The target is a bacterial phosphohistidine phosphatase, with this sequence: MSSTTKTVLILRHAKSSWDTPSISDKDRPLNSRGQRDAPKVGQLLIEEQLVPDLILTSSAKRARQTANLVVGSSQYAHGITEVSQFYLAQPLAYMSYLSDLPDHYSRVMVIGHNPGLELLIDELTGCHETMPTAALAQVCLPIDNWPEILSLNNKNRGQLIRLWRPKETFIQ

The starting design is a 72-residue helical minibinder: NKEKEKLIKELGEQYVKLRELDDDRIFWVLLQMGKIKPESLSPDEVDEIFKKMSEKELKELLKYLKEFLKRR

Co-folded model of the target and the binder:
Amino acid sequence: MSSTTKTVLILRHAKSSWDTPSISDKDRPLNSRGQRDAPKVGQLLIEEQLVPDLILTSSAKRARQTANLVVGSSQYAHGITEVSQFYLAQPLAYMSYLSDLPDHYSRVMVIGHNPGLELLIDELTGCHETMPTAALAQVCLPIDNWPEILSLNNKNRGQLIRLWRPKETFIQ
Amino acid sequence: NKEKEKLIKELGEQYVKLRELDDDRIFWVLLQMGKIKPESLSPDEVDEIFKKMSEKELKELLKYLKEFLKRR
Repeated sequence: MSSTTKTVLILRHAKSSWDTPSISDKDRPLNSRGQRDAPKVGQLLIEEQLVPDLILTSSAKRARQTANLVVGSSQYAHGITEVSQFYLAQPLAYMSYLSDLPDHYSRVMVIGHNPGLELLIDELTGCHETMPTAALAQVCLPIDNWPEILSLNNKNRGQLIRLWRPKETFIQ
Repeated sequence: NKEKEKLIKELGEQYVKLRELDDDRIFWVLLQMGKIKPESLSPDEVDEIFKKMSEKELKELLKYLKEFLKRR
């Protein structure tokens, strides 16, 4: 049996509302655009055969709502895991959490925030890409076991396979 | 003072642009600088945080945000 690579799907939360500026930033919900875009990500996962075996989301309301809408449209059959450490996180928070995962998880989605997600793509792959809200990145890691994510280097980098941005992807 | 007030006004303008992009960068930087706790800041309190920051900190934040937004 060949060793399988690990896939990290990196999803920036969908467009959020700024209509109620007195609520905590962590509690800002999706706006109507975000509510329309998030289900399209779920459908994209089906179309590309990329439905994850684990979804990890920031505890921010906008991220949790994005995760729920993606689940509702994607045939994902498991619970969503909230990770409070992903709120406005740096790359290391994502990588440290992933490094502790059971190795049977092979395609894991993280849902979070910028600039941390753009920096995470750079850290994993060396690619400098912008991620608008609801953008989805597919990253392939040359690792057999999750702890190896902390040991990636220039000779052993992940690859950014695809980056779907809403304006380019959801124009139909 | 007048210089600090100018910096706060300019930061407010950058914050409006960031909100249009739904970009969390300002809260991310404030969190890294230790100016907020994860669950303690609402968007309408940002101006009061700026008023409590030093002129040096305001200049550093403004430089960072302008460099990011210039590429847009």

The site centres on a basic, polar pocket formed by the target's Arg12, His13, Lys15, Arg28, Arg62 and His113. Around it lie the target's Trp18, a loop running from Pro21 to Ser24, and a largely nonpolar patch that includes Leu88, Pro115 and Leu119. All structures and outcomes here come from computational models, so experiments might show different effects on binding.

The first candidate makes the edit Trp28Phe in the binder's second helix, and predicted affinity is about unchanged. Trp28 lies against the target's Leu88, Gln90, Pro115 and Leu119 and hydrogen bonds to the backbone of Leu88 and Ala89. Phenylalanine loses those bonds and the reach to Leu119 but keeps the other packing, which apparently suffices. The edit is not kept.

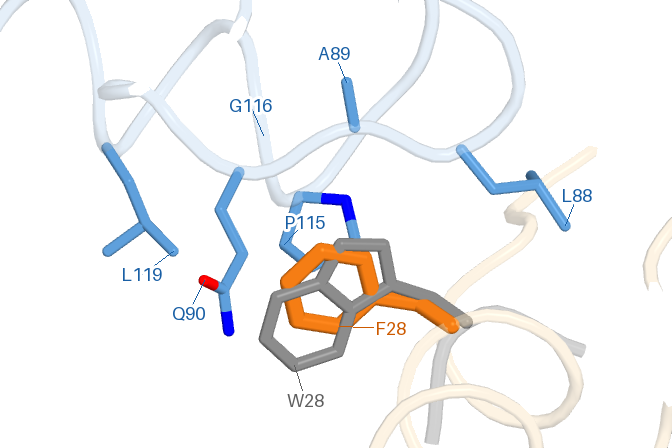
Trp28Phe near the target's Leu88, Gln90, Pro115 and Leu119, with the old side chain gray, the new one orange and target residues blue. Here and below, any dashes link polar atoms that lie close in one sampled model; the text goes by what most predictions agree on, which may be fewer bonds.

With Asp23Asn, predicted affinity falls. Asp23, in the loop before the second helix, only grazes the target's Arg12 and Asn114, yet the edited binder cannot be placed reliably. Asparagine is nearly the same shape but neutral, which suggests that negative charge matters beside this basic pocket even without close contact.

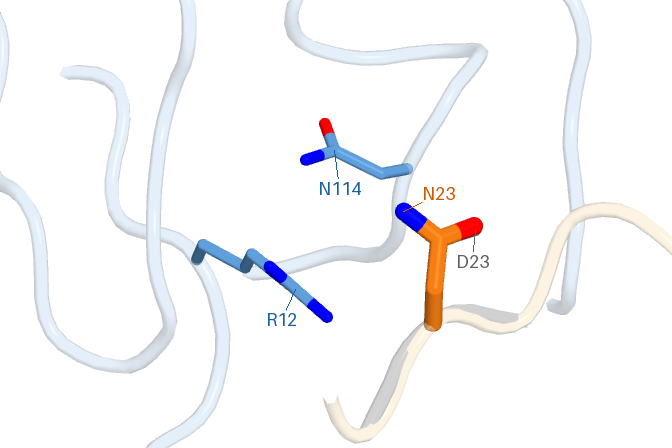
Asp23Asn with the target's Arg12 and Asn114.

Asp22Ser and Leu41Tyr together are predicted to be harmful. The binder's Asp22 forms a salt bridge with the target's Arg28 and hydrogen bonds to Ser16 and Trp18, while its Leu41 bonds backbone to backbone with the target's Asp25. The new binding mode is uncertain. Losing the carboxylate is a plausible cause, though the bulky tyrosine may contribute.

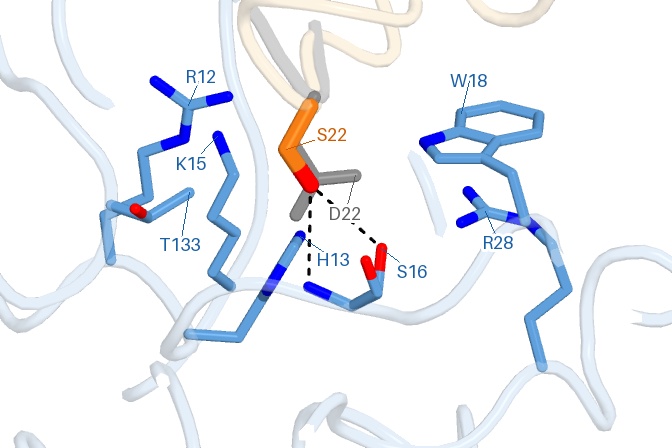
Asp22Ser with the target's Lys15, Ser16, Trp18 and Arg28.

The next candidate combines Arg19Glu, Glu20Met, Asp22Ala and Asp24Arg, and predicted affinity falls sharply. Before the edits, Arg19 rests on the target's Trp18, Glu20 makes a backbone hydrogen bond to Lys15, and Asp24 pairs with Arg28 and Arg62. No dependable arrangement emerges afterwards. Removing Asp22's charge and reversing Asp24's probably sets the binder against the pocket's arginines, but the edits cannot be separated.

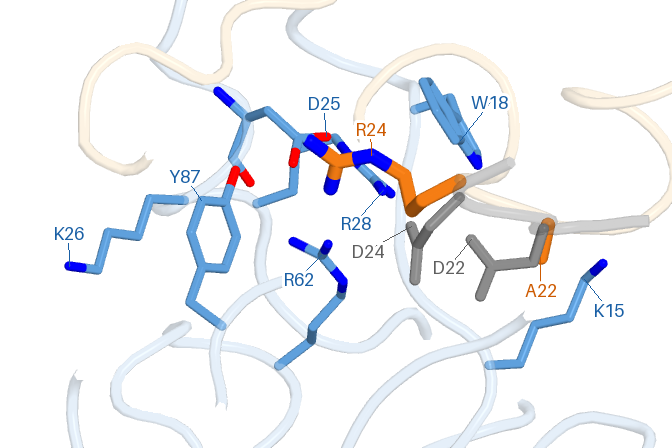
Asp22Ala and Asp24Arg, overlaid on the earlier design's pose, with the target's Lys15, Trp18, Arg28 and Arg62.

Asp23Leu with Pro43Ala is predicted to be very harmful. Pro43, in the binder's third helix, sits against the target's Trp18 and Pro21, and the model finds no convincing placement for the variant. Given the result with Asn23, the loss of charge at position 23 is the likelier cause.

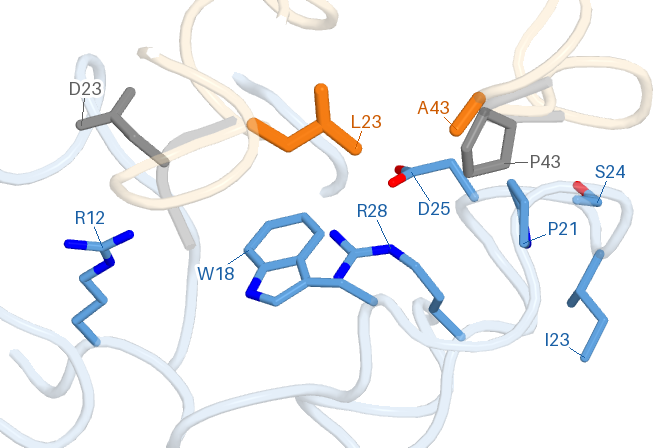
Pro43Ala and Asp23Leu with the target's Arg12, Trp18, Pro21 and Arg28.

Predicted affinity falls with Arg19Phe and Leu21Phe, both in the first helix. Arg19 lies on the target's Trp18, and Leu21 merely brushes Arg12 and Lys15. The rings may be hard to accommodate at the pocket's rim, but the variant's position is too uncertain to tell.

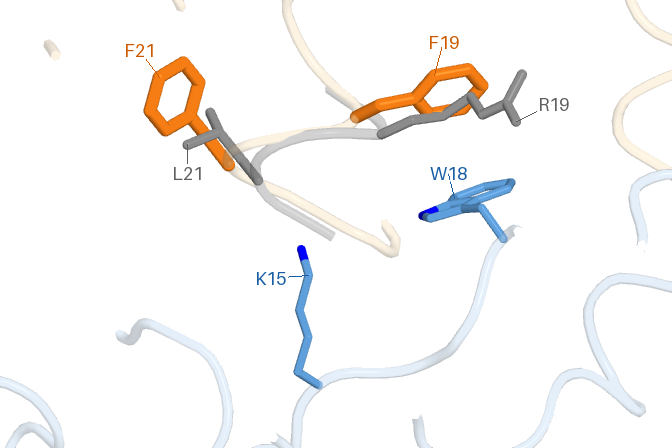
Arg19Phe and Leu21Phe with the target's Lys15 and Trp18.

Gln32His, in the second helix, raises predicted affinity. Glutamine both packs against and hydrogen bonds to the target's Gln90. Histidine keeps the packing and bonds to the backbone of the target's Leu88 instead. A rigid ring meeting a backbone group may make a steadier link than two flexible side chains. This becomes the best design so far.

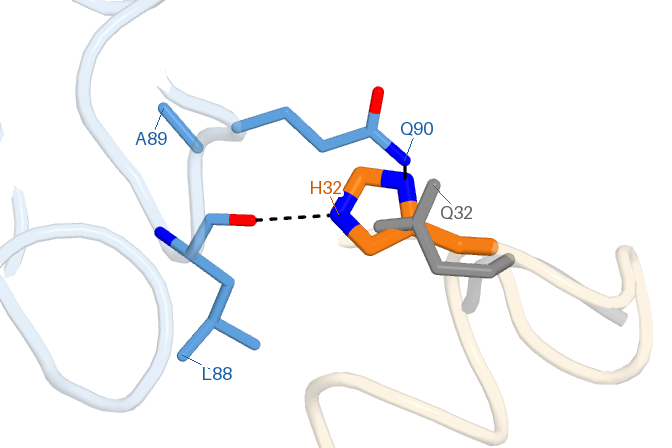
Gln32His with the target's Leu88, Ala89 and Gln90.

Pro43Asp is predicted to be harmful. Aspartate still touches the target's Trp18 and Pro21 and even adds a backbone hydrogen bond to Pro21, so lost contacts are not the explanation. There may be a cost to holding a charge against these nonpolar rings.

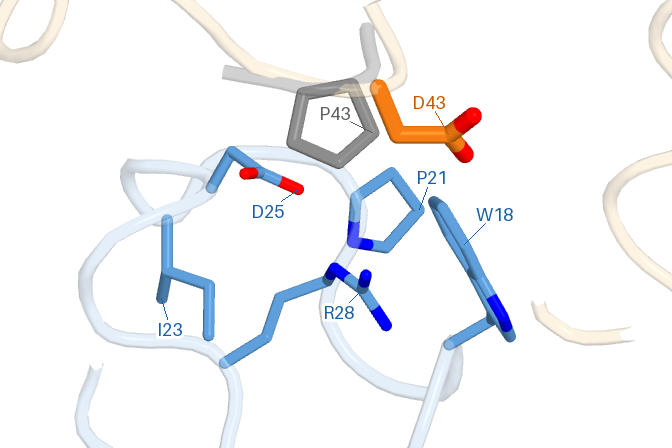
Pro43Asp with the target's Trp18 and Pro21.

Asp23Glu with Pro43Ala is predicted to be harmless, with no clear gain. The longer Glu23 reaches the target's Lys15, Ser16 and Thr133, forming a salt bridge with Lys15. The binder's Asp22 gives up some of its contacts there and, along with Asp24, pairs with the target's Arg12. Ala43 keeps proline's packing and adds a backbone bond to the target's Pro21. Much of this looks like an exchange of roles among the acids, and neither edit is kept.

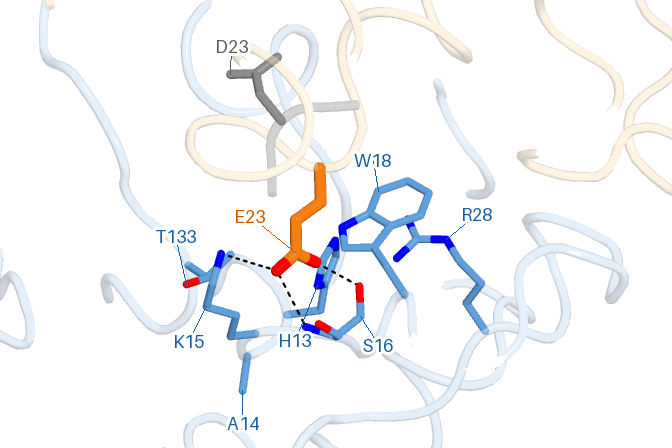
Asp23Glu with the target's Lys15, Ser16, Arg28 and Thr133.

When Tyr15Asn, Asp22Ser, Asp24Glu and Arg25Met are combined, predicted affinity falls. Glu24 still engages the pocket, pairing with the target's Arg12 and Arg62. Ser22, however, loses the aspartate's network, Met25 stays on the target's Pro115 without arginine's salt bridge to Glu118, and Asn15 loses a faint contact with Trp18. The lost charge pairs probably matter most.

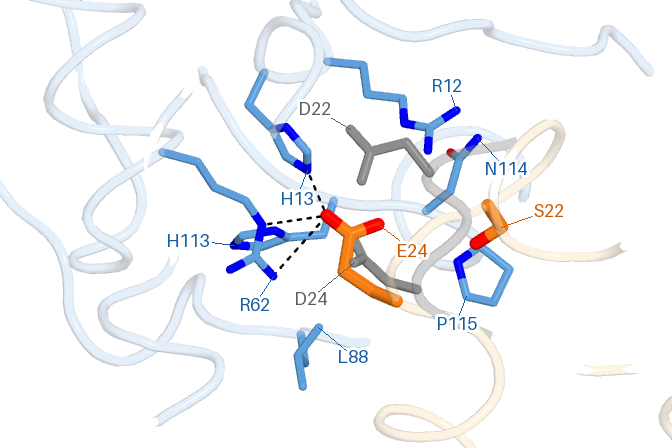
Asp24Glu and Asp22Ser with the target's Arg12, His13, Arg62 and His113.

Arg19Gln, Asp23Glu, Leu41Ile and Glu55Ile together are predicted to be helpful. Glu23 now forms salt bridges with the target's Lys15 and Arg28 and hydrogen bonds to Ser16, while the binder's Asp22 and Asp24 again pair with Arg12. Gln19 stays on the target's Trp18 and gains backbone hydrogen bonds to Lys15 and Trp18. Ile41 keeps the backbone link to the target's Asp25, and position 55 has no lasting contact either way. Removing a positive charge beside the basic pocket may help, but no edit can be credited alone. All four enter the best design so far.

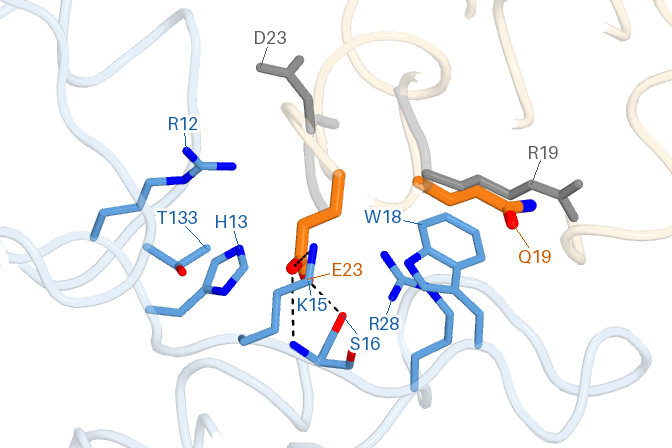
Asp23Glu and Arg19Gln with the target's Arg12, Lys15, Ser16, Trp18 and Arg28.

Predicted affinity falls with Trp28Ala, Ile36Ala, Asp44Glu and Arg71Ser. Positions 36 and 71 make no stable contact with the target, and Glu44 meets its Pro21 and Ser22 just as aspartate does. The conspicuous change is Ala28, which touches only the target's Leu88. Unlike phenylalanine, it is probably too small to cover the nonpolar patch.

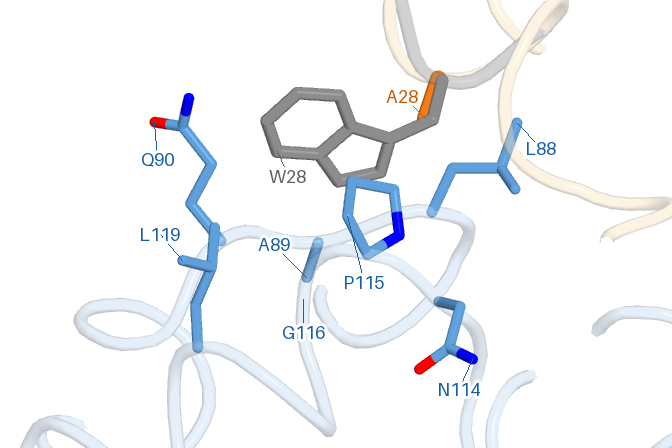
Trp28Ala with the target's Leu88, Gln90, Pro115 and Leu119.

A candidate carrying Asp22Asn, Glu23Leu, Phe27Val and Glu39Met is predicted to be severely harmful. It removes the acids that pair with the target's Arg12, Lys15 and Arg28, shrinks the ring lying on the target's Trp18 and Asp25, and replaces a glutamate that skims Ser24. The binder no longer has a well-defined position, consistent with the pocket needing negative charge.

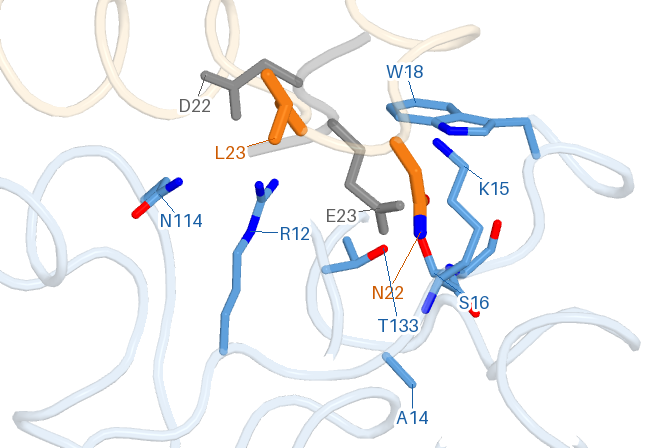
Glu23Leu and Asp22Asn, overlaid on the earlier design's pose, with the target's Arg12, Lys15, Ser16 and Trp18.

With Lys37Asp and Ser40Thr, in the loop after the second helix, predicted affinity rises. Neither original residue holds a contact with the target, and afterwards Thr40 only brushes its Ser24. The contacts do not explain the gain, though loop shape or overall charge might. Both edits are carried into the best design so far.

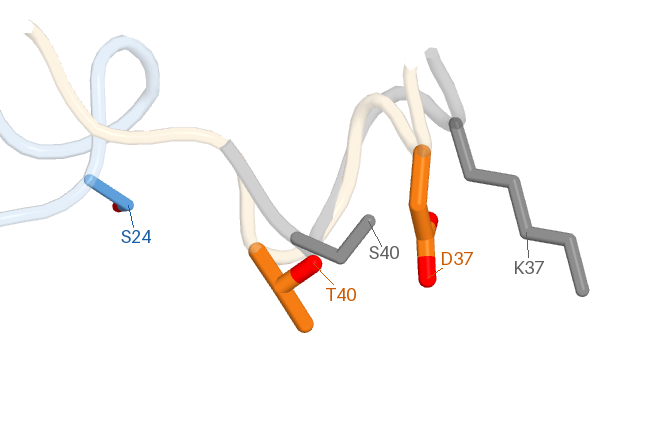
Ser40Thr and Lys37Asp with the target's Ser24.

Glu20Gln, Glu39Met, Asp44Asn and Tyr64His are predicted to be harmful as a set. In the best design so far, Glu20 forms salt bridges with the target's Lys15 and Arg33, and Glu39 with Lys26. The neutral replacements lose these. Asn44 keeps its hold on the target's Pro21 but leaves Ser22, and His64 loses a slight touch on Pro115. Charge pairing seems to matter around the pocket as well as inside it.

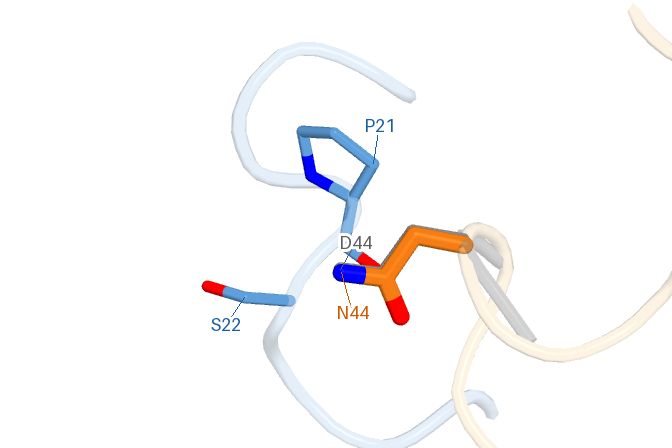
Asp44Asn with the target's Pro21 and Ser22.

Tyr15Phe, Glu39Asp, Ile41Tyr and Asp44Asn bring a steep fall in predicted affinity. Phe15 still lies on the target's Trp18, Asp39 still pairs with Lys26, and Asn44 still meets Pro21 and Ser22. Tyr41 adds packing against the target's Asp25, and the binder's Asp24 now sits close to that same acid. Repulsion may contribute, but these modest changes hardly account for so large a loss.

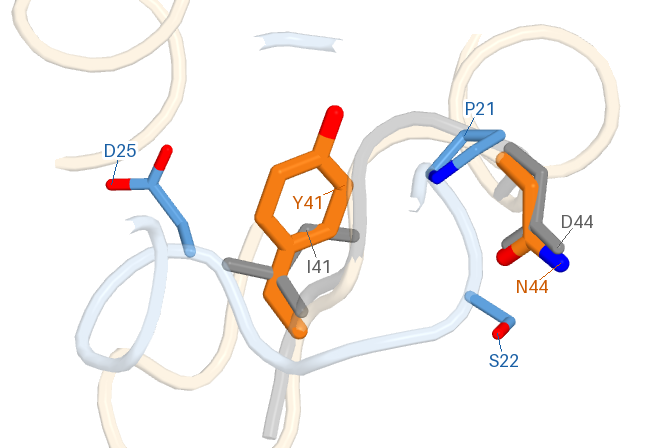
Ile41Tyr and Asp44Asn with the target's Pro21, Ser22 and Asp25.

For Trp28Ala with Pro43Ala, predicted affinity falls. Ala28 again retains only the target's Leu88, and the binder's His32 loses its bond to that residue's backbone. Ala43 preserves the packing on the target's Trp18 and Pro21, so the missing aromatic ring is the more likely cause.

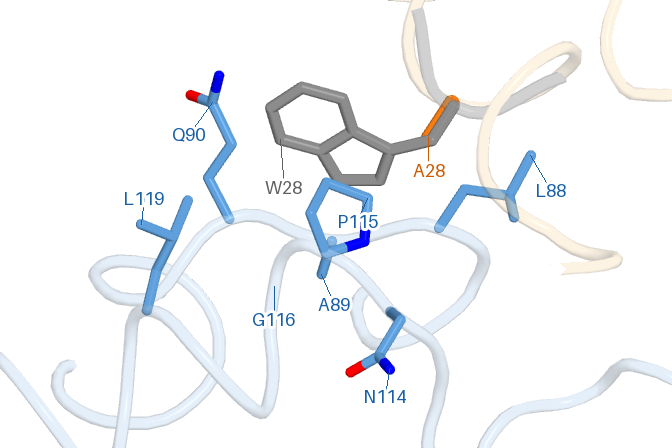
Trp28Ala with the target's Leu88, Ala89, Pro115 and Leu119.

Thr40Asp alone is predicted to be very harmful. Threonine only grazes the target's Ser24, and aspartate makes no lasting contact. Elsewhere, the binder's Ser42 leaves the target's Ser22, while its Asp24 loses packing on His113 and lies near the target's Asp25. Another acid in an already acidic loop may shift how the binder sits, although the direct contacts cannot explain the size of the effect.

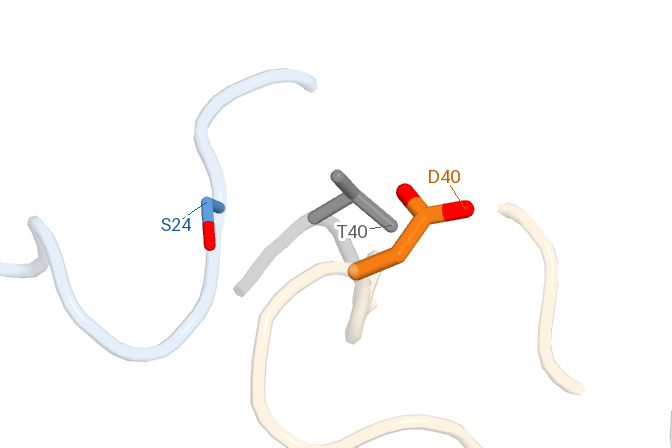
Thr40Asp with the target's Ser24.

The best design overall carries Arg19Gln, Asp23Glu, Gln32His, Lys37Asp, Ser40Thr, Leu41Ile and Glu55Ile. Its predicted affinity is far above that of the starting design, and its interface is modelled with confidence.

Its sequence is: NKEKEKLIKELGEQYVKLQELDEDRIFWVLLHMGKIDPETISPDEVDEIFKKMSIKELKELLKYLKEFLKRR

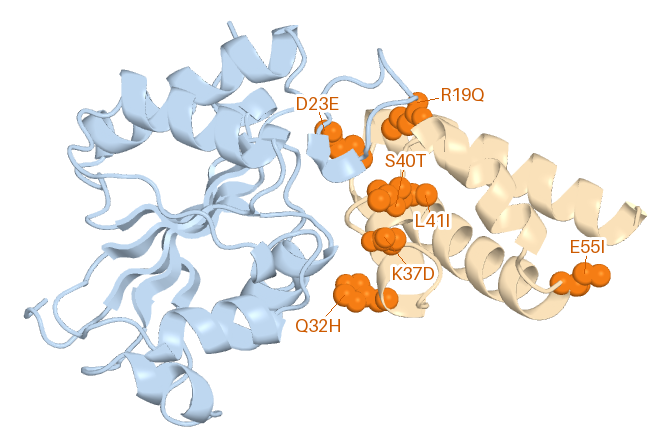
The final complex, with the target pale blue, the binder pale orange and side chains that differ from the start as orange spheres.

The predictions favor a cluster of acids at binder positions 22 to 24, facing the target's Arg12, Lys15, Arg28 and Arg62 and the pocket's histidines. Glutamate at 23 reaches further than aspartate, though its benefit is not isolated. Every candidate that removes one of these charges fares worse. Around the pocket, the favored design pairs its Glu20 with the target's Lys15 and Arg33, Arg25 with Glu118, and Glu39 with Lys26.

The predictions also favor a large aromatic side chain at binder position 28, tryptophan or phenylalanine, over the target's Leu88 and Pro115, with histidine nearby at 32. The target's Trp18 is covered by the binder's Tyr15, Gln19, Phe27 and Pro43, and a small nonpolar residue appears to suit 43. They argue against aspartate at 40 or 43 and, less firmly because other edits came along, against alanine at 28, tyrosine at 41 and phenylalanines at 19 and 21.